Side-chain changes in a minibinder against arsenate reductase

The target is a bacterial arsenate reductase (glutaredoxin).

Target sequence: MQDIQIWHNQNCSKSQDAMALLDMKDIKAKVRNYLEDSPTKAELKDVLKKLNIKAKELIRDNEELYVTLDLENENDEEKLIDIMVQNPILIQRPIIIKGQKAVIARPIENLKELLNEF

Starting binder sequence: GRERLRRSIRDFRAELAQYAGDPEAREYVRKMDELADKLDRLDPADTVGFAQLAGLFRRMMAFAEEDVLAKQ

Computed backbone of the complex, before any changes:
């Protein structure tokens, strides 16, 4: 039995969809309410590695802070990570972590694929 | 309300049961029975729990539609 964690926002429909799919599969995931229990820099670097994406790809570009901080023009990986640590609302959700892999369940098929592995 | 949700779960279960040869359909039937049981045991005054079960049912219906019914 492999531990699964979800970075969850209860006000997000896509995040609720992911929770329902986990329930459908009888998976008892560890729920992280990441807006209240903010990720550390180490955790964020780890999840980026497991997602296999760059920091900017994890940032929600529809947030006012994206424009306010001019993140479109910021390419410093460490600085983008620091900004997400300081402003968790910028972190895309939901993120599901399974062992050494992670997905953003956008679309939900990403989660279906992760859960069907092995 | 509660009576309508219970009836919807029953009706959707019956629709899925027509495809019992499909293992995915059997799993969704099991989840419909689980939802019905949770609803039957839910405190009549628990409006938050009711809303949660209704939302879960709606999402599982959408999953089953894609995973089972659309393939027929």
């Amino acid at each position: 039995m492999q531990d699964i964690q979800i970075w969850h926002n209860q006000n997000c429909s896509k995040s609720q969809d992911a929770m329902a799919l986990l329930d459908m599969k009888d998976i008892k995931a560890k729920v992280r309410n990441y807006l209240e229990d903010s990720p550390t820099k180490a955790e964020l670097k780890d999840v980026l590695k497991k997602l296999n994406i760059k920091a900017k790809e994890l940032i929600r570009d529809n947030e006012e802070l994206y424009v306010t901080l001019d993140l479109e023009n910021e390419n410093d990986e460490e600085k983008l990570i620091d900004i997400m640590v300081q402003n968790p609302i910028l972190i895309q959700r939901p993120i599901i972590i399974k062992g050494q892999k992670a997905v953003i369940a956008r679309p939900i098929e990403n989660l279906k694929e992760l859960l069907n592995e092995f | 309300g509660r009576e309508r949700l219970r009836r919807s779960i029953r009706d959707f279960r019956a629709e899925l049961a027509q495809y019992a040869g499909d293992p995915e359909a059997r799993e969704y039937v099991r989840k419909m029975d689980e939802l019905a049981d949770k609803l039957d045991r839910l405190d009549p005054a628990d409006t938050v729990g009711f809303a949660q079960l209704a939302g879960l049912f709606r999402r599982m219906m959408a999953f089953a539609e894609e995973d089972v019914l659309a393939k027929q």

All structures and binding effects described here are computed predictions, not experimental measurements.

The first trial makes the change Met60Ile in the binder's third helix, where methionine rests against target Asp23 and Met24. Predicted affinity rises sharply, and this variant becomes the best design so far. Isoleucine keeps only the Met24 contact, while binder Lys38 gains a salt bridge to Asp23. The shorter, branched side chain probably suits the nonpolar Met24 and leaves the aspartate free for a charged partner.

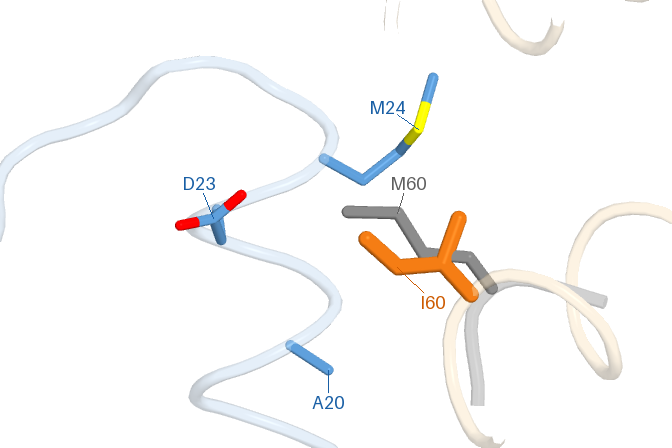
Met60Ile, with the old side chain in gray, the new one in orange and target Ala20, Asp23 and Met24 in blue. These views use one predicted model apiece and draw its polar contacts as dashes; a bond that most other predictions lack is treated as absent in the text.

With Ile60 in place, the second trial tests Phe63Tyr, adding a hydroxyl to a ring that lies against target Ala20 and Leu21. The result is a large fall in predicted affinity. Tyrosine keeps both contacts, reaches target Ile108 and hydrogen-bonds to the backbone of target Asp17. However, binder Arg59 loses its hydrogen bond to the target's Ser13 backbone, and binder Asp67 its salt bridge to target Lys112. Accommodating the hydroxyl may shift the helix at their expense.

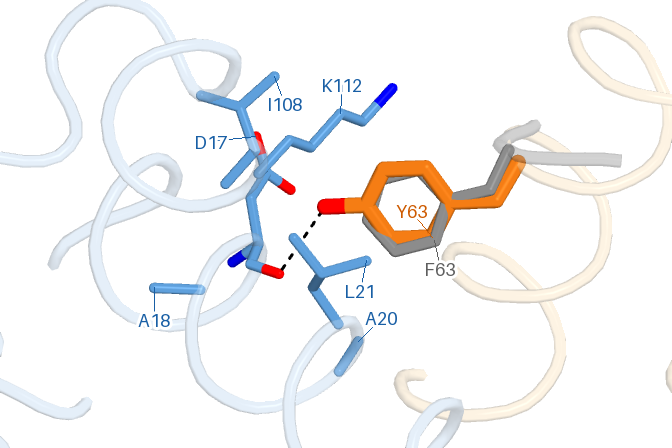
Phe63Tyr among target Asp17, Ala20, Leu21, Ile108 and Lys112.

Lys31Glu reverses a charge in the binder's second helix. The lysine forms salt bridges with target Asp23 and Asp26, hydrogen-bonds to the Asp23 backbone and leans on Met24. Predicted affinity falls steeply. No reliable bound arrangement emerges, plausibly because glutamate brings repulsion where the two aspartates had a positive partner.

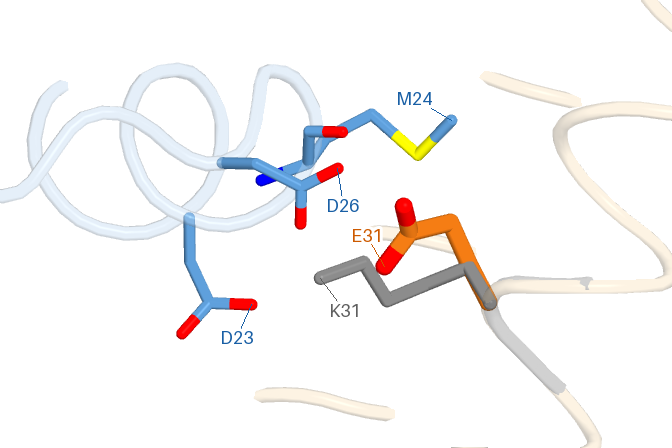
Lys31Glu, overlaid on the earlier design's pose, with target Asp23, Met24 and Asp26.

Lys31Arg keeps the positive charge that pairs with target Asp23 and Asp26 but enlarges the group carrying it. Predicted affinity falls far below that of the best design so far. The binder sits differently, with Arg31 forming a salt bridge to target Glu63 and a hydrogen bond to the Asn62 backbone, near the target's like-charged Arg60. Charge alone seems insufficient at the original site, which may need lysine's compact tip.

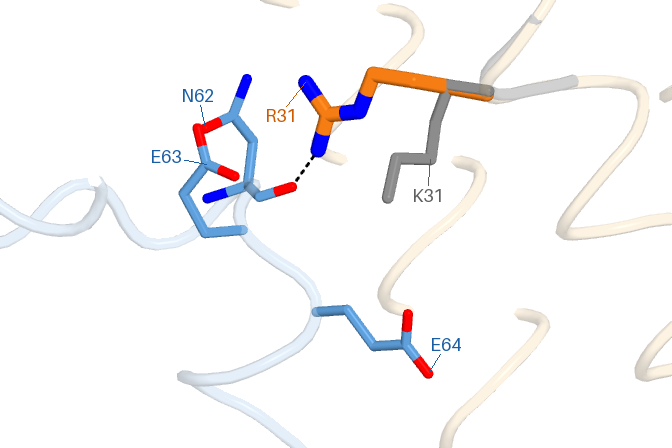
Lys31Arg, with the earlier binder overlaid on the variant's pose, beside target Asn62, Glu63 and Glu64.

In the fifth trial, Phe63Trp enlarges the binder ring that covers target Ala20 and Leu21. Predicted affinity falls heavily, and the binder cannot be placed with confidence. Together with the tyrosine result, this suggests a patch that accepts a phenyl ring with little room to spare.

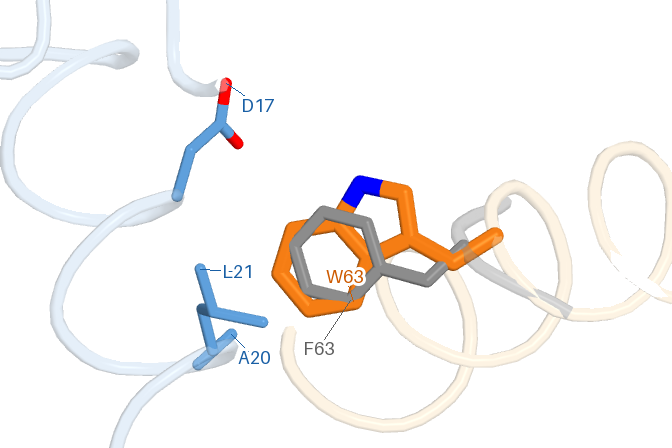
Phe63Trp beside target Asp17, Ala20 and Leu21.

Ala51Tyr puts a large ring at a third-helix position with no lasting target contact. Predicted affinity is essentially unchanged, and alanine stays. Tyrosine finds no steady partner either, so its bulk probably lies outside the interface.

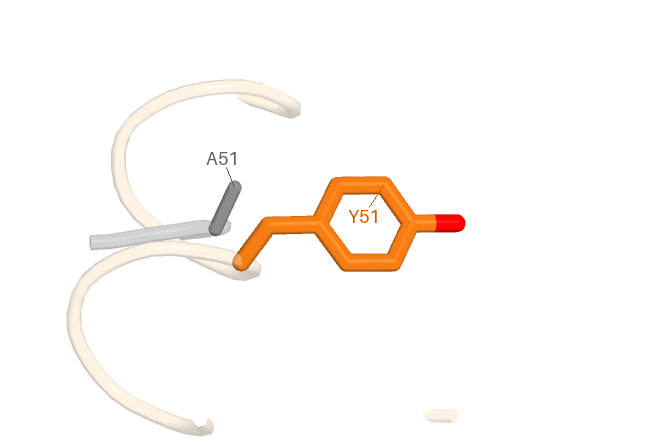
Ala51Tyr, with no target residue near enough to be drawn.

Arg59His replaces a third-helix arginine that hydrogen-bonds to the side chain and backbone of target Ser13, lies along Gln16 and Ala20, and forms a salt bridge with Asp17. There is a large fall in predicted affinity, with no dependable model of the complex. Histidine, shorter and mostly neutral, probably can neither span these residues nor complement the aspartate.

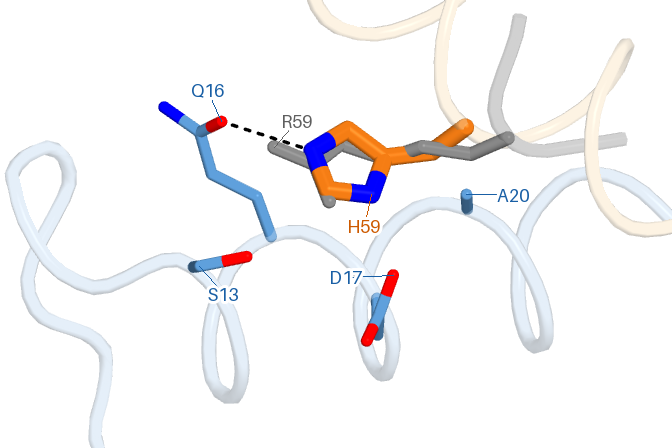
Arg59His with target Ser13, Gln16, Asp17 and Ala20.

The eighth trial, Lys31His, substitutes an imidazole ring for the binder amine that pairs with target Asp23 and Asp26. Predicted affinity falls sharply. The binder's placement becomes uncertain, and a likely reason is that histidine lacks the reach and steady charge to engage both carboxylates.

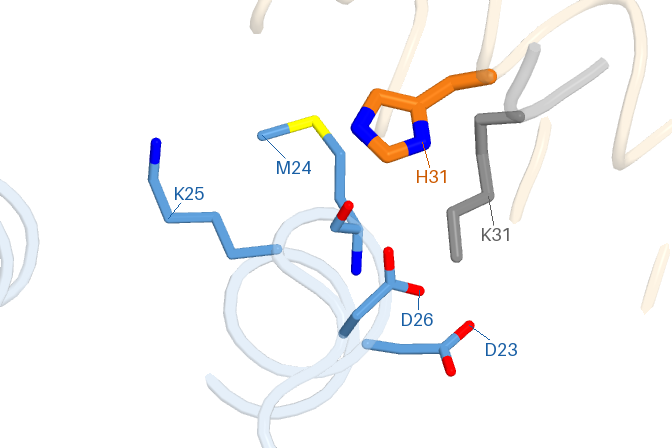
Lys31His near target Asp23, Met24, Lys25 and Asp26.

Leu56Ala trims a third-helix side chain that sits against target Ala20 and Asp23. Predicted affinity falls by a wide margin, and no clear binding position remains. A methyl group presumably cannot fill the space that leucine occupies against the target helix.

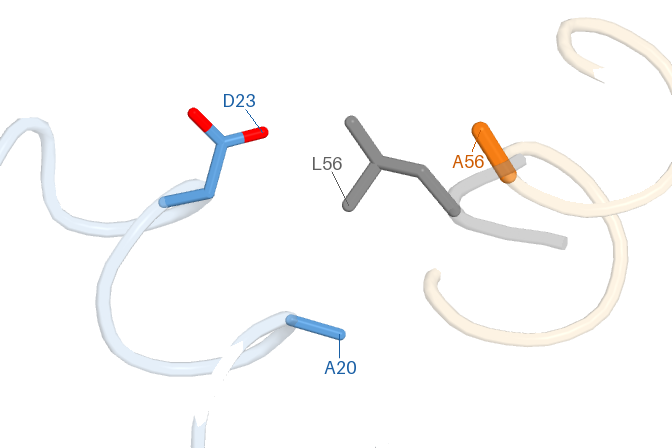
Leu56Ala opposite target Ala20 and Asp23.

Lys31Leu puts a purely nonpolar side chain where the binder's lysine touches target Met24 and pairs with Asp23 and Asp26. A steep fall in predicted affinity follows. The binder adopts another arrangement, with Leu31 against target Ile108 and Lys112. Hydrocarbon alone apparently cannot hold this position at the acidic site.

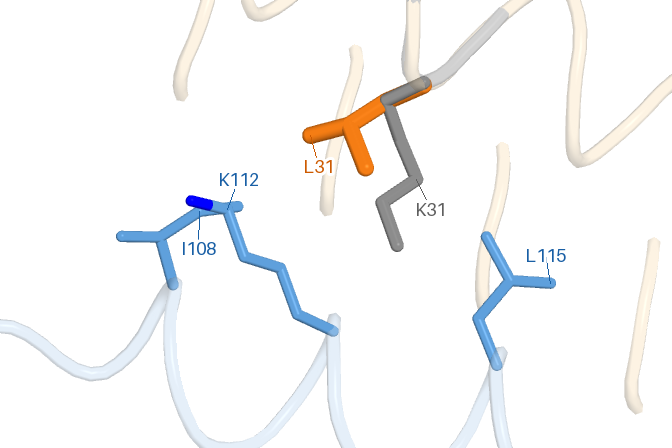
Lys31Leu, with the earlier binder overlaid on the variant's pose, beside target Ile108, Lys112 and Leu115.

The eleventh trial makes the change Gly55Asp in the binder's third helix, where glycine has no steady contact with the target. Predicted affinity rises, and Asp55 joins Ile60 in the best design so far. Aspartate has no lasting target partner either, so the contacts do not explain the gain. Replacing a flexible glycine may steady the helix, perhaps helped by attraction to binder Arg59 one turn away.

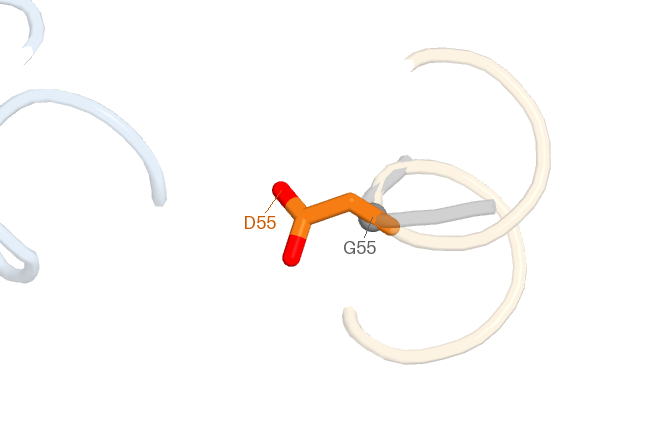
Gly55Asp, with no target residue within drawing distance.

On this background, Tyr28Glu exchanges a second-helix ring that rests on target Met24 for a carboxylate. Predicted affinity falls greatly. The binder docks differently, and Glu28 makes no consistent target contact. The change probably removes nonpolar cover from Met24, and extra negative charge may also be unwelcome near the target's aspartates.

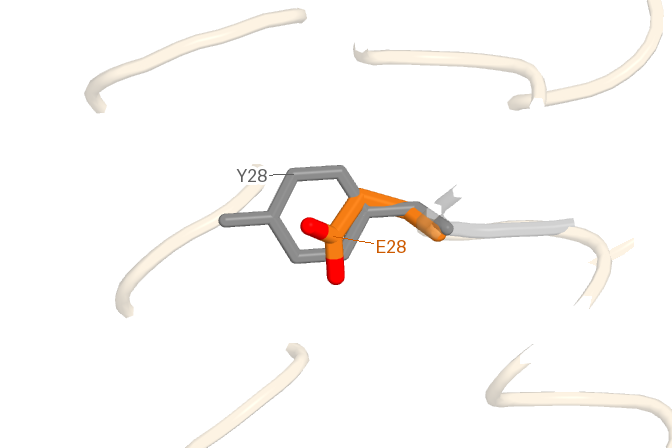
Tyr28Glu, with the earlier binder overlaid on the variant's pose and no target residue close enough to draw.

The thirteenth trial tests Lys31Arg with Asp55 present. The lysine being replaced still contacts target Asp23, Met24 and Asp26. Predicted affinity again falls sharply, this time without any trustworthy placement of the binder. Seeing the loss on both backgrounds supports the inference that shape matters here as well as charge.

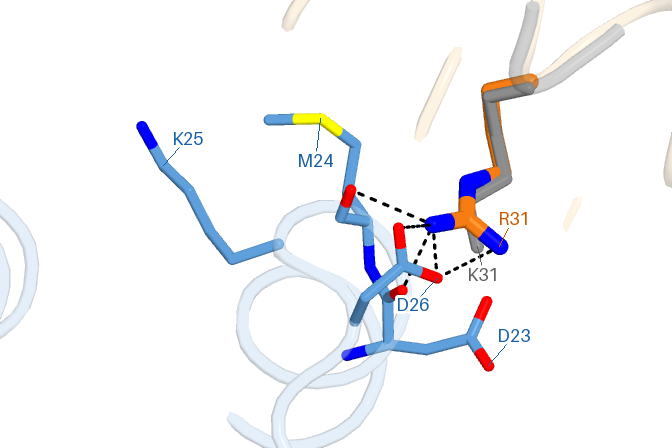
Lys31Arg near target Asp23, Met24, Lys25 and Asp26.

Lys31Asn offers a short, neutral amide in place of the binder lysine that bridges target Asp23 and Asp26. The fall in predicted affinity is large, and the bound geometry is unresolved. Asparagine can donate hydrogen bonds, but like the other replacements here it lacks the long, slender chain and charged tip that the site appears to need.

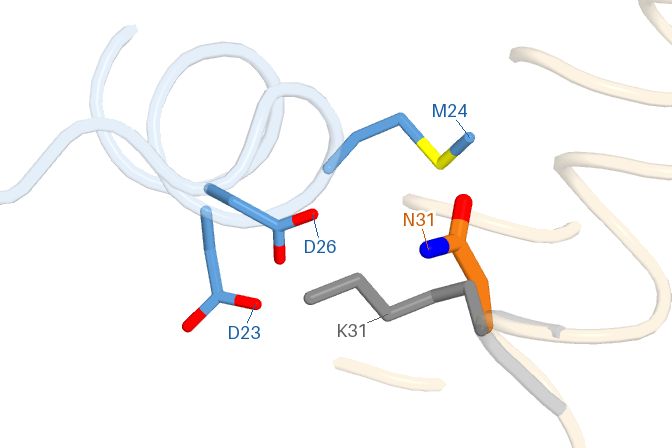
Lys31Asn, overlaid on the earlier design's pose, with target Asp23, Met24 and Asp26.

Lys38Arg alters another second-helix lysine, which forms a salt bridge with target Asp23. Predicted affinity rises, and the change is carried forward. Arginine keeps the same salt bridge, so no new partner accounts for the gain. Its longer reach and broad guanidinium group may meet the carboxylate at a better angle from this position.

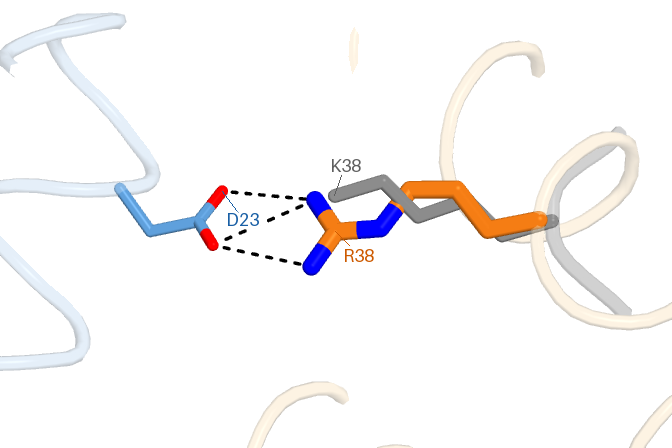
Lys38Arg beside target Asp23.

Asp55His replaces the binder aspartate, which in the best design so far just grazes target Gln16. Predicted affinity falls, and aspartate is retained. Histidine makes no steady target contact, but losing so faint a touch explains little. Both results at this position would fit a benefit from negative charge, possibly acting within the binder's own helix.

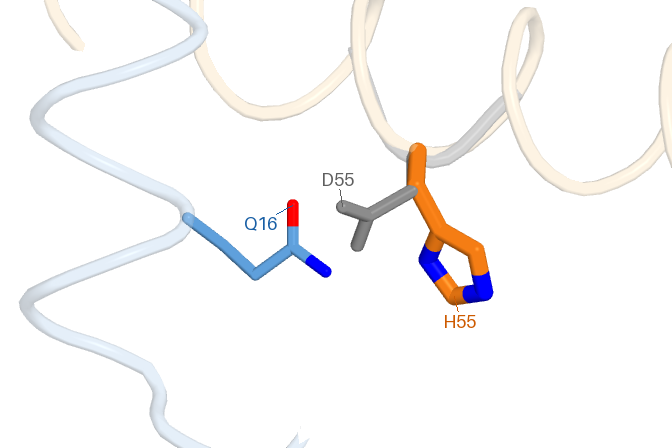
Asp55His near target Gln16.

The best design overall combines Met60Ile, Gly55Asp and Lys38Arg. Its predicted affinity is far above that of the starting binder, and its interface is modelled with confidence.

Final binder sequence: GRERLRRSIRDFRAELAQYAGDPEAREYVRKMDELADRLDRLDPADTVGFAQLADLFRRIMAFAEEDVLAKQ

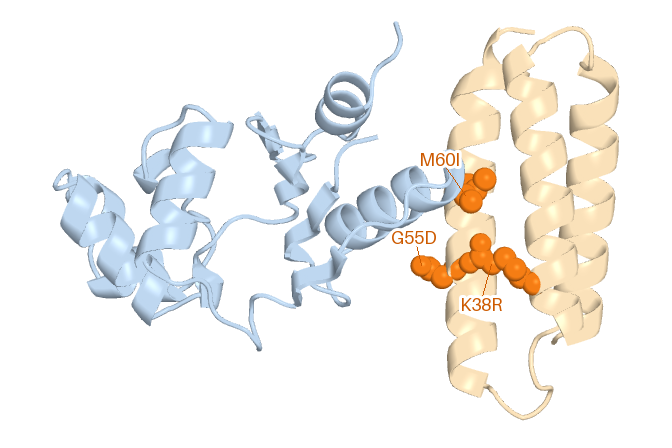
The final complex, with the target in pale blue, the binder in pale orange and the side chains from Met60Ile, Gly55Asp and Lys38Arg as orange spheres.

The predictions favor a binder that covers target Ala20, Leu21 and Met24 with closely fitted nonpolar surfaces. Binder Leu56 and Phe63 meet Ala20, Phe63 also covers Leu21, and Tyr28 and Ile60 share Met24. Around this patch they favor complementary charges: binder Lys31 for target Asp23 and Asp26, Arg38 for Asp23, and Arg59 for Asp17, with hydrogen bonds to Ser13. Binder Arg30 and Asp67 add salt bridges to target Asp26 and Lys112 respectively, though neither is varied here. Aspartate is preferred at binder position 55 despite making almost no contact.

The predictions disfavor enlarging the binder's Phe63, shortening Leu56, putting histidine at 55 or 59, making position 28 acidic, and every tested replacement of Lys31. Even a conservative exchange depends on its setting: lysine to arginine raises predicted affinity at position 38 and sharply lowers it at 31, although both lysines engage target Asp23.